# Designing a minibinder for a Roadblock/LAMTOR2 domain

A phenylalanine on one of the target's helices offers a binder a broad, nonpolar ring to pack against, close to an exposed strand edge. The target is a Roadblock/LAMTOR2 domain-containing protein from Saprolegniaceae, possibly just one domain of it, and the binder has 92 residues. All structures and binding effects described here are computed, not measured.

Target sequence: MDIVGRCFCCATRRRTERRRRLLVATLDRVADVYPGTSYLCLLDDAGEIIAQTTGHGHAASMNPDELATVITTLRRSVALFASTLNHNETQAVHIKGENHIFSCYGLETHVLAFYSVMASVDVEAFDCSRADKRLDDVCRELQRIATTTAI

Starting binder: SKKLFVELEPSTNKDPAFAALKIILKNDGKEVKFPAFLPLKKLKPNSKQKFTITIKFKDGKVIKIKLSVKFDAEENQVVPDGDDGVTIEDDD

Structure prediction before any mutation:
């Protein structure tokens, strides 16, 4: 009657894979909000990427460690800037160029980051206020999935 | 009262699609650096690009930093496009 003991590793592996699939599926919802999203990741409080999904093209050449460092540096810089203006804790940062957006969202203990190329969409006309409301829901779900033990 | 200094730090990635750009704001002796990704393949001499950094705070306040930059091909760096190349707005 050794079968039950041998299935313990399989159950743990299946739970880990289910959590990862749920995180990736939730990350994919960002592409419904920000068209042309080509890379998305979720970082923990240590700055480690714990889930990611990619589009083709530009994201294929990104170094995950370099990206995590950039994200961590950006968050520190925004926090320092906010303190010089006596503002509250930051929630999000968007960096908009002519046809692309790089964004970071602070969750309770995690960070959502994504890169969108909007080649066929006027970035100036894109309604970020409406998009951010939907991302608030995505961010809450990512935080819940990442930190709950009951998946 | 805010002064913006822009430094170009290209990625070590051989694909020139992206480079890290550090945008330095100085306010009251403090520096804030903002990484941004730039498509290096399209930097023409003296070309201009506009960037907007939007910071959303948990209380709903929004700050927008608008900058206009120019590629200085002689110095091989990205610089502000004139003295009015940086604007800071405090939006809700």
């Amino acid at each position: 009657m050794d079968i039950v003991g041998r299935c313990f590793c399989c159950a743990t592996r299946r739970r880990t894979e289910r959590r990862r699939r749920l995180l990736v599926a939730t990350l994919d919802r960002v592409a419904d909000v920000y068209p042309g999203t080509s890379y998305l990741c979720l970082l923990d409080d240590a700055g480690e990427i714990i889930a990611q999904t990619t589009g083709h093209g530009h994201a294929a050449s990104m170094n995950p460690d370099e990206l995590a460092t950039v994200i961590t540096t950006l968050r520190r810089s925004v926090a320092l800037f906010a303190s010089t203006l006596n503002h509250n804790e930051t929630q999000a940062v968007h960096i908009k160029g002519e046809n692309h957006i790089f964004s970071c969202y602070g969750l309770e203990t995690h960070v959502l980051a994504f890169y969108s190329v909007m080649a066929s969409v006027d970035v100036e006309a894109f309604d970020c206020s409406r998009a951010d409301k939907r991302l608030d829901d995505v961010c809450r779900e990512l935080q819940r999935i990442a930190t709950t033990t009951a998946i | 009262s805010k002064k913006l200094f822009v430094e170009l730090e290209p990625s070590t990635n051989k694909d020139p699609a992206f480079a890290a750009l550090k945008i330095i704001l100085k306010n009251d002796g403090k520096e804030v650096k903002f990484p941004a990704f730039l498509p290096l393949k399209k930097l023409k001499p003296n070309s201009k690009q506009k960037f907007t950094i939007t910071i959303k705070f948990k209380d709903g306040k929004v700050i927008k930093i608008k900058l206009s930059v120019k590629f200085d091909a002689e110095e091989n760096q990205v610089v502000p496009d004139g003295d009015d190349g940086v604007t800071i707005e405090d939006d809700d």

That ring is the target's Phe81. Binder residues 52 to 58 run along the strand edge, pairing backbone to backbone with the target from Lys96 to Glu89. Mutations always refer to the binder, and each variant is built on and compared with the running best, initially the starting design.

## Where the paired strand meets a target loop

What does N13I+F57E do? Binder Asn13 has no steady contact, while Phe57 packs against the target's Ala82, His87 and Thr90.

Prediction: Binding is unchanged, and the starting design stays. Ile13 finds no partner. Glu57 leaves target Ala82 but keeps His87 and hydrogen-bonds to Thr90, so polar contacts may make up for lost packing.

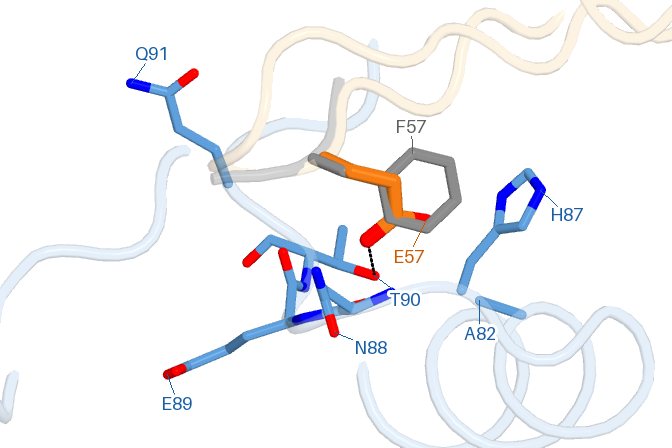
F57E beside target Ala82, His87 and Thr90, with the old side chain gray, the new one orange and target residues blue. These views use one predicted model apiece and draw its polar contacts as dashes; the discussion ignores those that don't recur across predictions.

How does N13F+F57L fare, replacing the same unengaged asparagine and the same loop-packing ring?

Prediction: The pair is tolerated but not kept. Phe13 makes no steady contact and Leu57 packs only on target Thr90, although binder Pro39 gains target Tyr115. An aromatic ring at 57 appears optional.

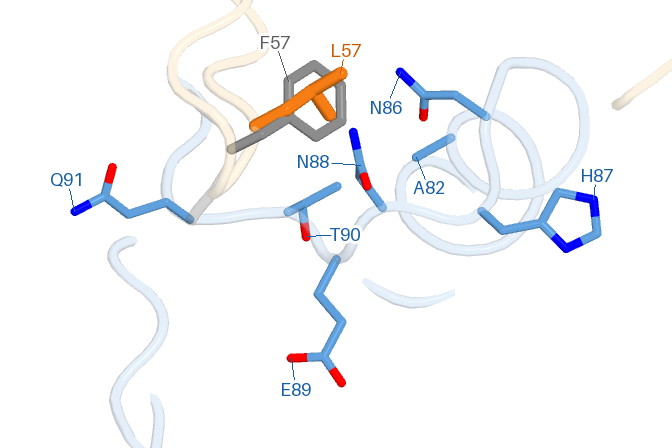
F57L near target Ala82, His87 and Thr90.

## The helix face and the strand edge

What follows from F34L+T52I? Binder Phe34 rests on the target's Val78 and Phe81, and Thr52 pairs with the backbone of target Lys96.

Prediction: The modelled interface is no better or worse, so neither mutation is retained. Leu34 sits on target Ser77 and Val78, giving up Phe81. Ile52 preserves the pairing, as expected for a bond made by the main chain.

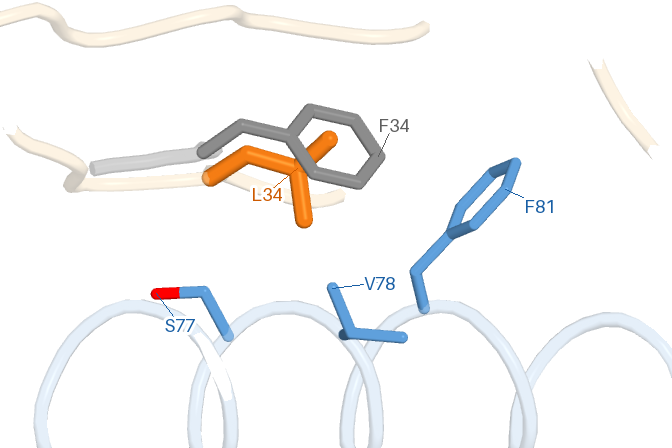
F34L against target Ser77, Val78 and Phe81, with the old binder laid onto the new pose.

What about V32A+K42F+T54E+K56H? Binder Val32 packs on target Ser77, Leu80 and Phe81, and Lys42 has no steady partner. Thr54 pairs with target His94, while Lys56 pairs with and packs on target Gln91 and Ala92.

Prediction: Binding is improved, and this variant becomes the running best. With the backbone pairing intact, Glu54 adds a salt bridge to target Lys96, and His56 packs on target Ala92, His94, Cys128 and Ser129. Ala32 keeps only Phe81 of the target, Phe42 has no steady contact in this model, and binder Lys66 gains a salt bridge to target Glu124. Charge pairing and wider packing may both help, but no single mutation can be credited.

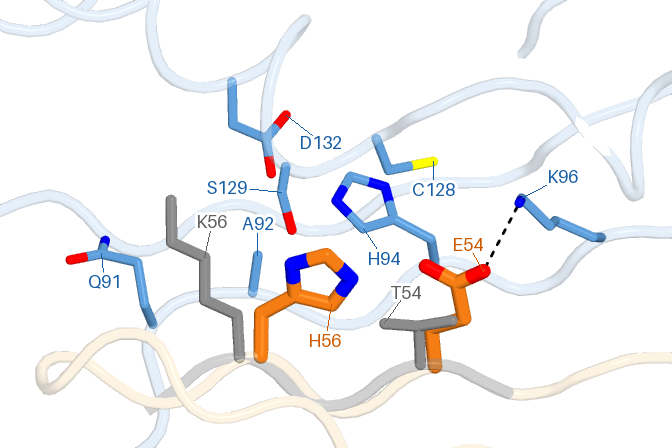
K56H and T54E near target Ala92, His94, Lys96, Cys128 and Ser129.

How does N27F+P35V affect the helix face? Binder Asn27 hydrogen-bonds to target Thr84, and Pro35 packs on target Val70 and Leu74.

Prediction: This is a better predicted binder, and both mutations join the running best. Phe27 packs on target Leu85, Val35 makes a backbone hydrogen bond to target Ser77, and binder Ala32 gains target Thr84. The ring plausibly covers a nonpolar patch, while valine supplies a backbone NH that proline lacks. Either change could account for the gain.

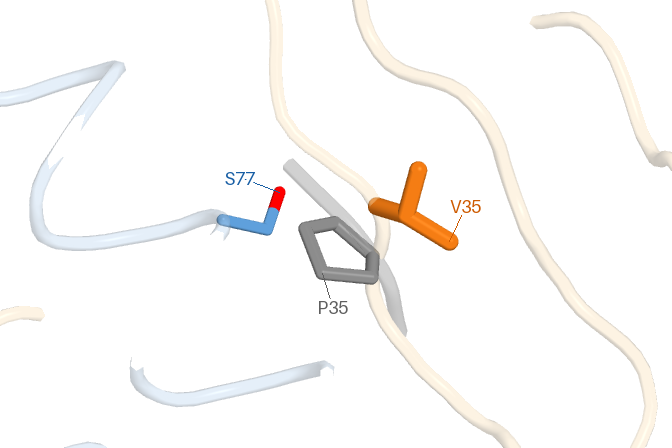
P35V beside target Ser77, with the old binder laid onto the new pose.

## The rim of the interface

What happens with E9D+P39E? Binder Glu9 has no steady contact, and Pro39 packs on target Tyr115.

Prediction: The pair is predicted to be damaging and is dropped. Neither new residue holds a partner. Despite some gains elsewhere, binder Phe18 loses target Leu67 and binder Phe37 loses target Leu74. Trading a compact proline for a charged side chain may unsettle the nearby packing.

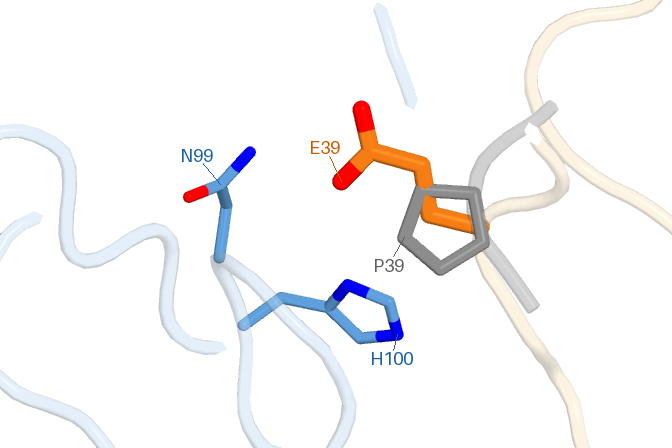
P39E near target Asn99 and His100, with the old binder laid onto the new pose.

Where does F27Y+E31S+K50L+D59N lead? Binder Phe27 packs on target Leu85, Glu31 grazes target Thr84, and Lys50 brushes target Lys96, Gly97 and Glu98. Asp59 packs on and hydrogen-bonds to target Asn88.

Prediction: Binding is reduced, so the running best stands. Tyr27 keeps its packing, Ser31 and Leu50 remain marginal, and Asn59 stays against target Asn88 without the hydrogen bond. These small contact changes do not clearly explain the result.

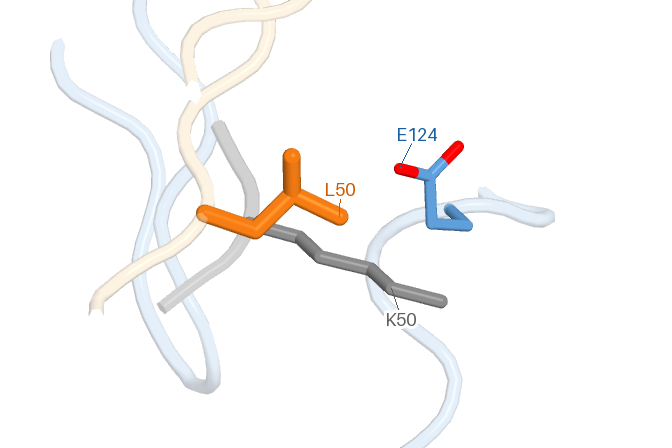
K50L near target Glu124.

## The paired strand and the patch around target Leu67

What is the effect of H56P+F57L? Binder His56 pairs with target Gln91 and Ala92 and packs on Ala92, His94, Cys128 and Ser129. Binder Phe57 lies on target Ala82, His87 and Thr90.

Prediction: Binding is unchanged, and the variant is set aside. Pro56, lacking a backbone NH, pairs only with target Gln91 and packs on Ala92 and His94. Leu57 keeps target His87 and Thr90, while binder Asp59 loses target Asn88. This end of the strand seems forgiving.

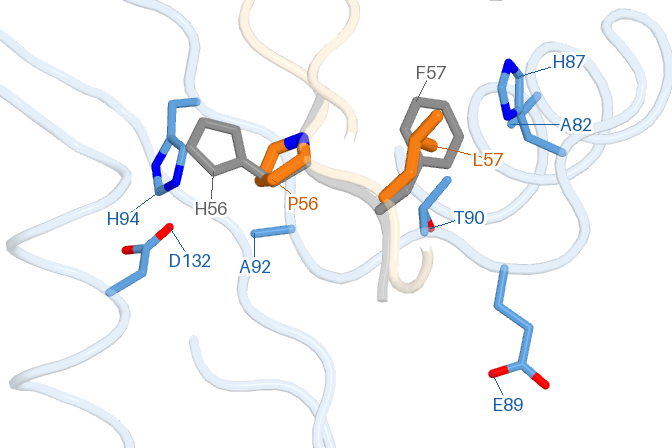
H56P and F57L near target His87, Thr90, Ala92 and His94.

How does F18Y+F57E compare? Binder Phe18 packs among the target's Met62, Leu67, Val70 and Phe102, and Phe57 again starts on target Ala82, His87 and Thr90.

Prediction: The modelled interface deteriorates, and the variant is not kept. The binder shifts, Tyr18 only skims target Ser61 and Tyr115, and Glu57 keeps just target His87. Binder Val35 and Phe37 lose target Ser77 and Leu74, respectively. Since F57E was tolerated in the starting design, the likelier cause is a hydroxyl that suits the nonpolar patch poorly.

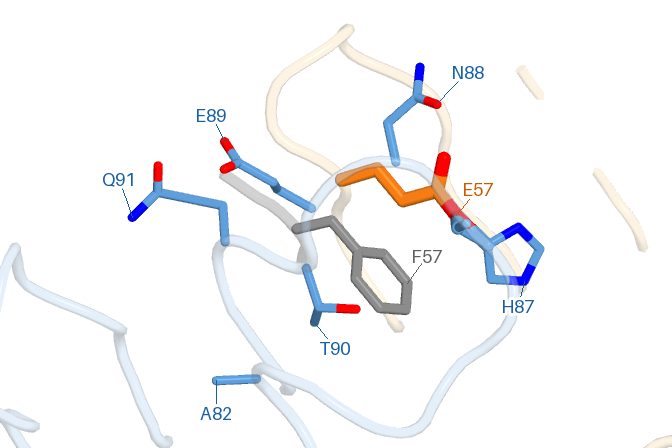
F57E near target Ala82, His87 and Thr90.

And F18M+F57L, which replaces those same rings, on the Leu67 patch and the His87 loop of the target, with aliphatic side chains?

Prediction: The result is a poorer predicted binder and is discarded. Met18 makes only glancing contact with target Met62 and Val70, while Leu57 packs on target His87 and Thr90. F57L was tolerated twice, which points to position 18: being nonpolar may not suffice without phenylalanine's flat shape.

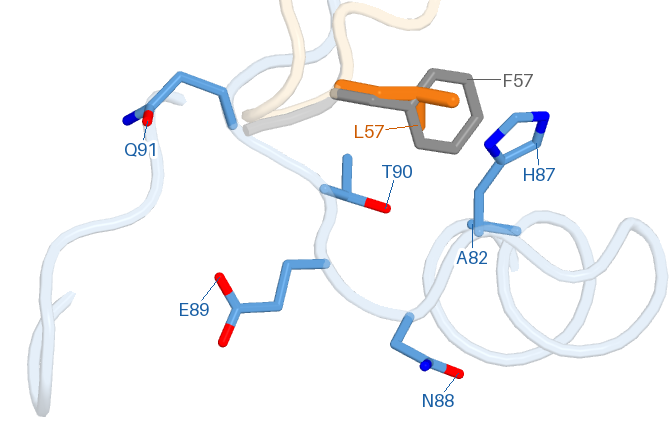
F57L beside target Ala82, His87 and Thr90.

## Around target Phe81 and along the strand

What comes of F27M+K30H+F34W+I53Q? Binder Phe27 packs on target Leu85, and Lys30 grazes target Thr84 and Asn86. Phe34 covers target Ser77, Val78 and Phe81, while Ile53 packs on target Ile95.

Prediction: Binding is sharply reduced, and none of these is carried forward. Met27 and His30 have no steady contacts, Trp34 loses target Val78, and Gln53 puts a polar amide against target Val93 and Ile95. Several nonpolar contacts are disturbed together, which probably explains the size of the loss, though their shares cannot be separated.

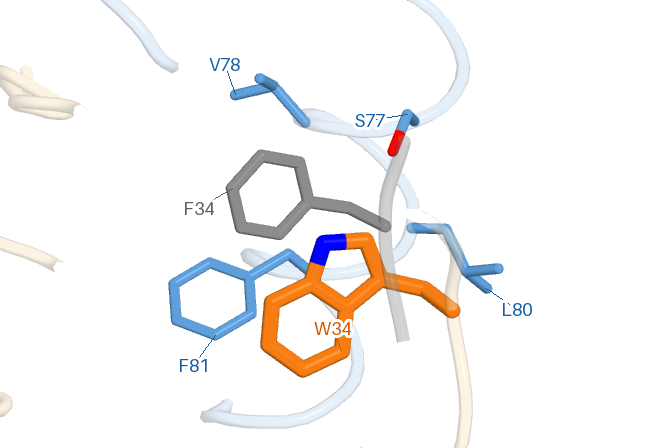
F34W against target Ser77, Val78, Leu80 and Phe81.

What does H56P+D92S change? Binder His56 pairs with the target strand and reaches target Cys128 and Ser129, while Asp92 makes a backbone hydrogen bond to target Lys133.

Prediction: Both are tolerated, without displacing the running best. Pro56 packs on target Ala92 and makes a backbone hydrogen bond to target Thr90, and Ser92 has no steady contact. The reach of His56 and the bond at the binder's tail look dispensable.

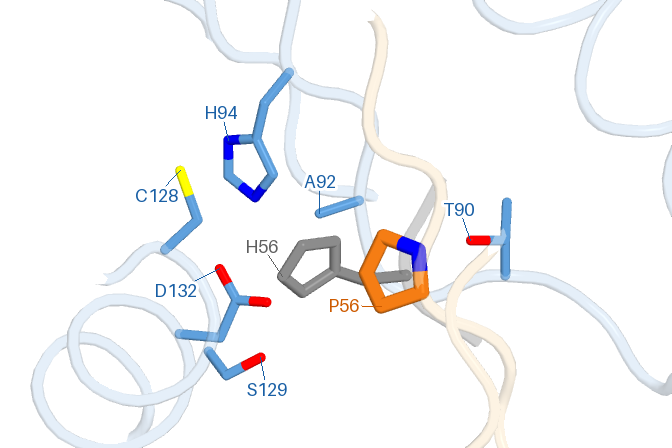
H56P near target Thr90, Ala92, His94, Cys128 and Ser129.

How does the interface respond to E54Y+I65K? Binder Glu54 pairs with target His94 and forms a salt bridge with target Lys96. Ile65 lightly touches target Phe81.

Prediction: The modelled interface deteriorates severely, and the pair is dropped. Tyr54 keeps the pairing and packs on target His94 and Lys96 without a salt bridge, and Lys65 has no steady contact. The binder shifts, pulling its Phe18 off target Met62 and Leu67 and its Leu25 off target Phe81. A charge at 65 may disrupt nonpolar packing in the binder or at the interface.

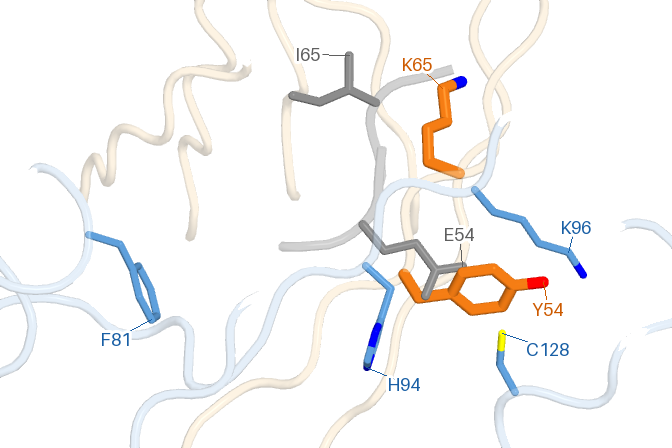
E54Y and I65K near target Phe81, His94 and Lys96.

What about K41R+E54D? Binder Lys41 brushes target Ala60 and Ser61, and Glu54 has its salt bridge to target Lys96.

Prediction: Binding is unchanged, so the running best remains. Arg41 merely grazes target Ala60. Asp54 keeps the backbone pairing and the salt bridge, suggesting that the shorter acid reaches well enough.

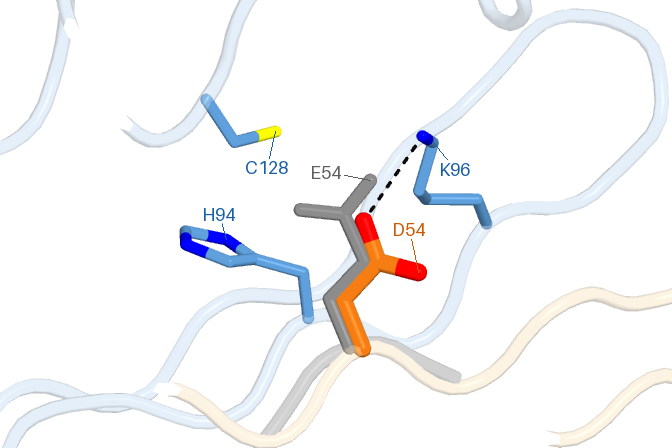
E54D beside target His94, Lys96 and Cys128.

How does L25F+P39R fare? Binder Leu25 packs on target Phe81, and Pro39 on target Tyr115.

Prediction: The combination is predicted to be damaging and is not retained. Phe25 still meets target Phe81, but Arg39 moves to target His100. Binder Phe37 and Ile53 lose target Leu74 and Ile95, respectively. As with P39E, replacing proline may loosen neighboring packing, although the bulkier residue at 25 could contribute.

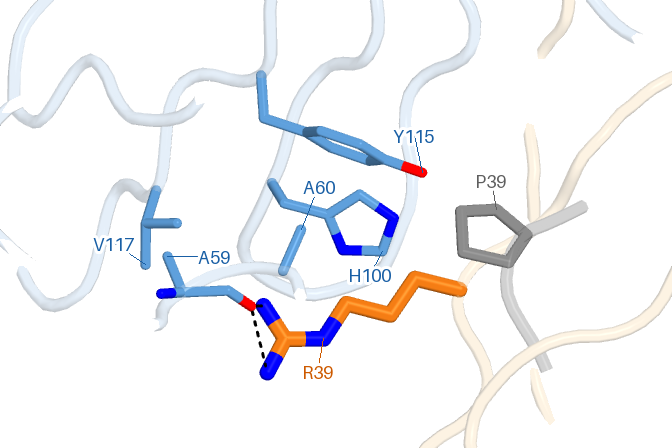
P39R near target His100, Tyr115 and Val117.

What follows from K41R+I53L+E54Y+V62Y? Binder Lys41 brushes target Ala60 and Ser61, Ile53 packs on target Ile95, Glu54 forms its salt bridge with target Lys96, and Val62 grazes target Ser129.

Prediction: The set is tolerated and leaves the running best in place. Arg41 hydrogen-bonds to target Tyr39, Leu53 keeps target Ile95, Tyr54 packs on target His94 and Lys96, and Tyr62 has no steady contact. The salt bridge thus seems replaceable, making I65K the stronger suspect in E54Y+I65K.

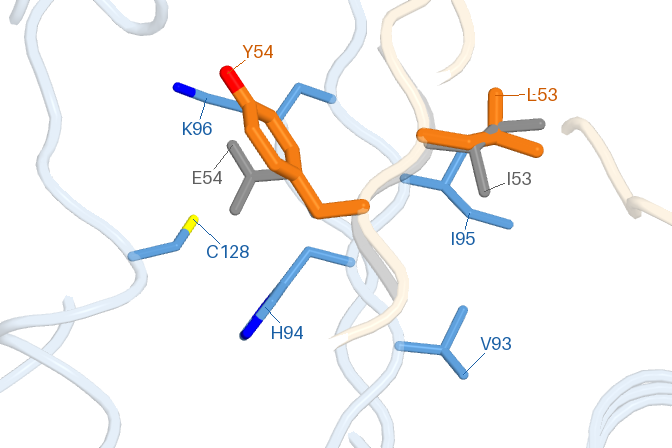
E54Y and I53L along target Val93, His94, Ile95 and Lys96.

## What this target wants from a binder

The best design carries N27F+V32A+P35V+K42F+T54E+K56H. It is a far better predicted binder than the start, with a confidently modelled interface in which binder Phe42 also packs on target His100 and Tyr115.

Final binder: SKKLFVELEPSTNKDPAFAALKIILKFDGKEAKFVAFLPLKFLKPNSKQKFTIEIHFKDGKVIKIKLSVKFDAEENQVVPDGDDGVTIEDDD

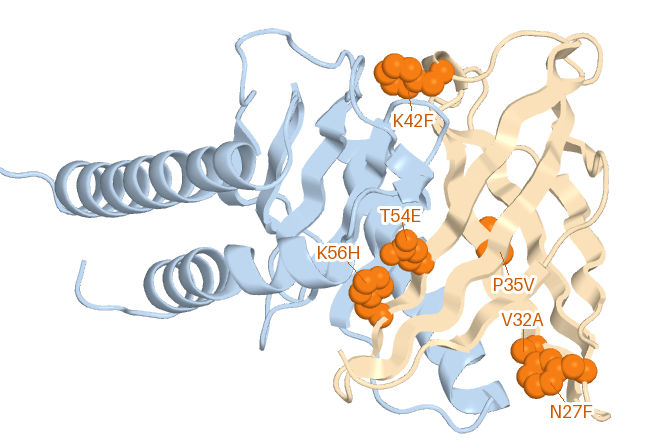
The final complex, with the target pale blue, the binder pale orange and side chains that differ from the start as orange spheres.

The predictions favor a strand paired along target residues 89 to 96, flanked by nonpolar packing. They favor phenylalanine at binder position 18 for the target's Leu67 patch, and at 27 for target Leu85. Binder Leu25, Ala32, Phe34 and Ile55 surround target Phe81, while Val35 bonds to target Ser77 and Phe37 covers target Val70 and Leu74. Proline suits binder position 39, and isoleucine or leucine suits 53.

There is more freedom at binder positions 54 (an acid or tyrosine), 56 (histidine or proline) and 57 (phenylalanine, leucine or glutamate). The predictions disfavor tyrosine or methionine at 18, charges at 39 or 65, and disturbing the nonpolar contacts at 27, 34 and 53 together. Because every variant combines mutations, these preferences for individual positions remain inferences.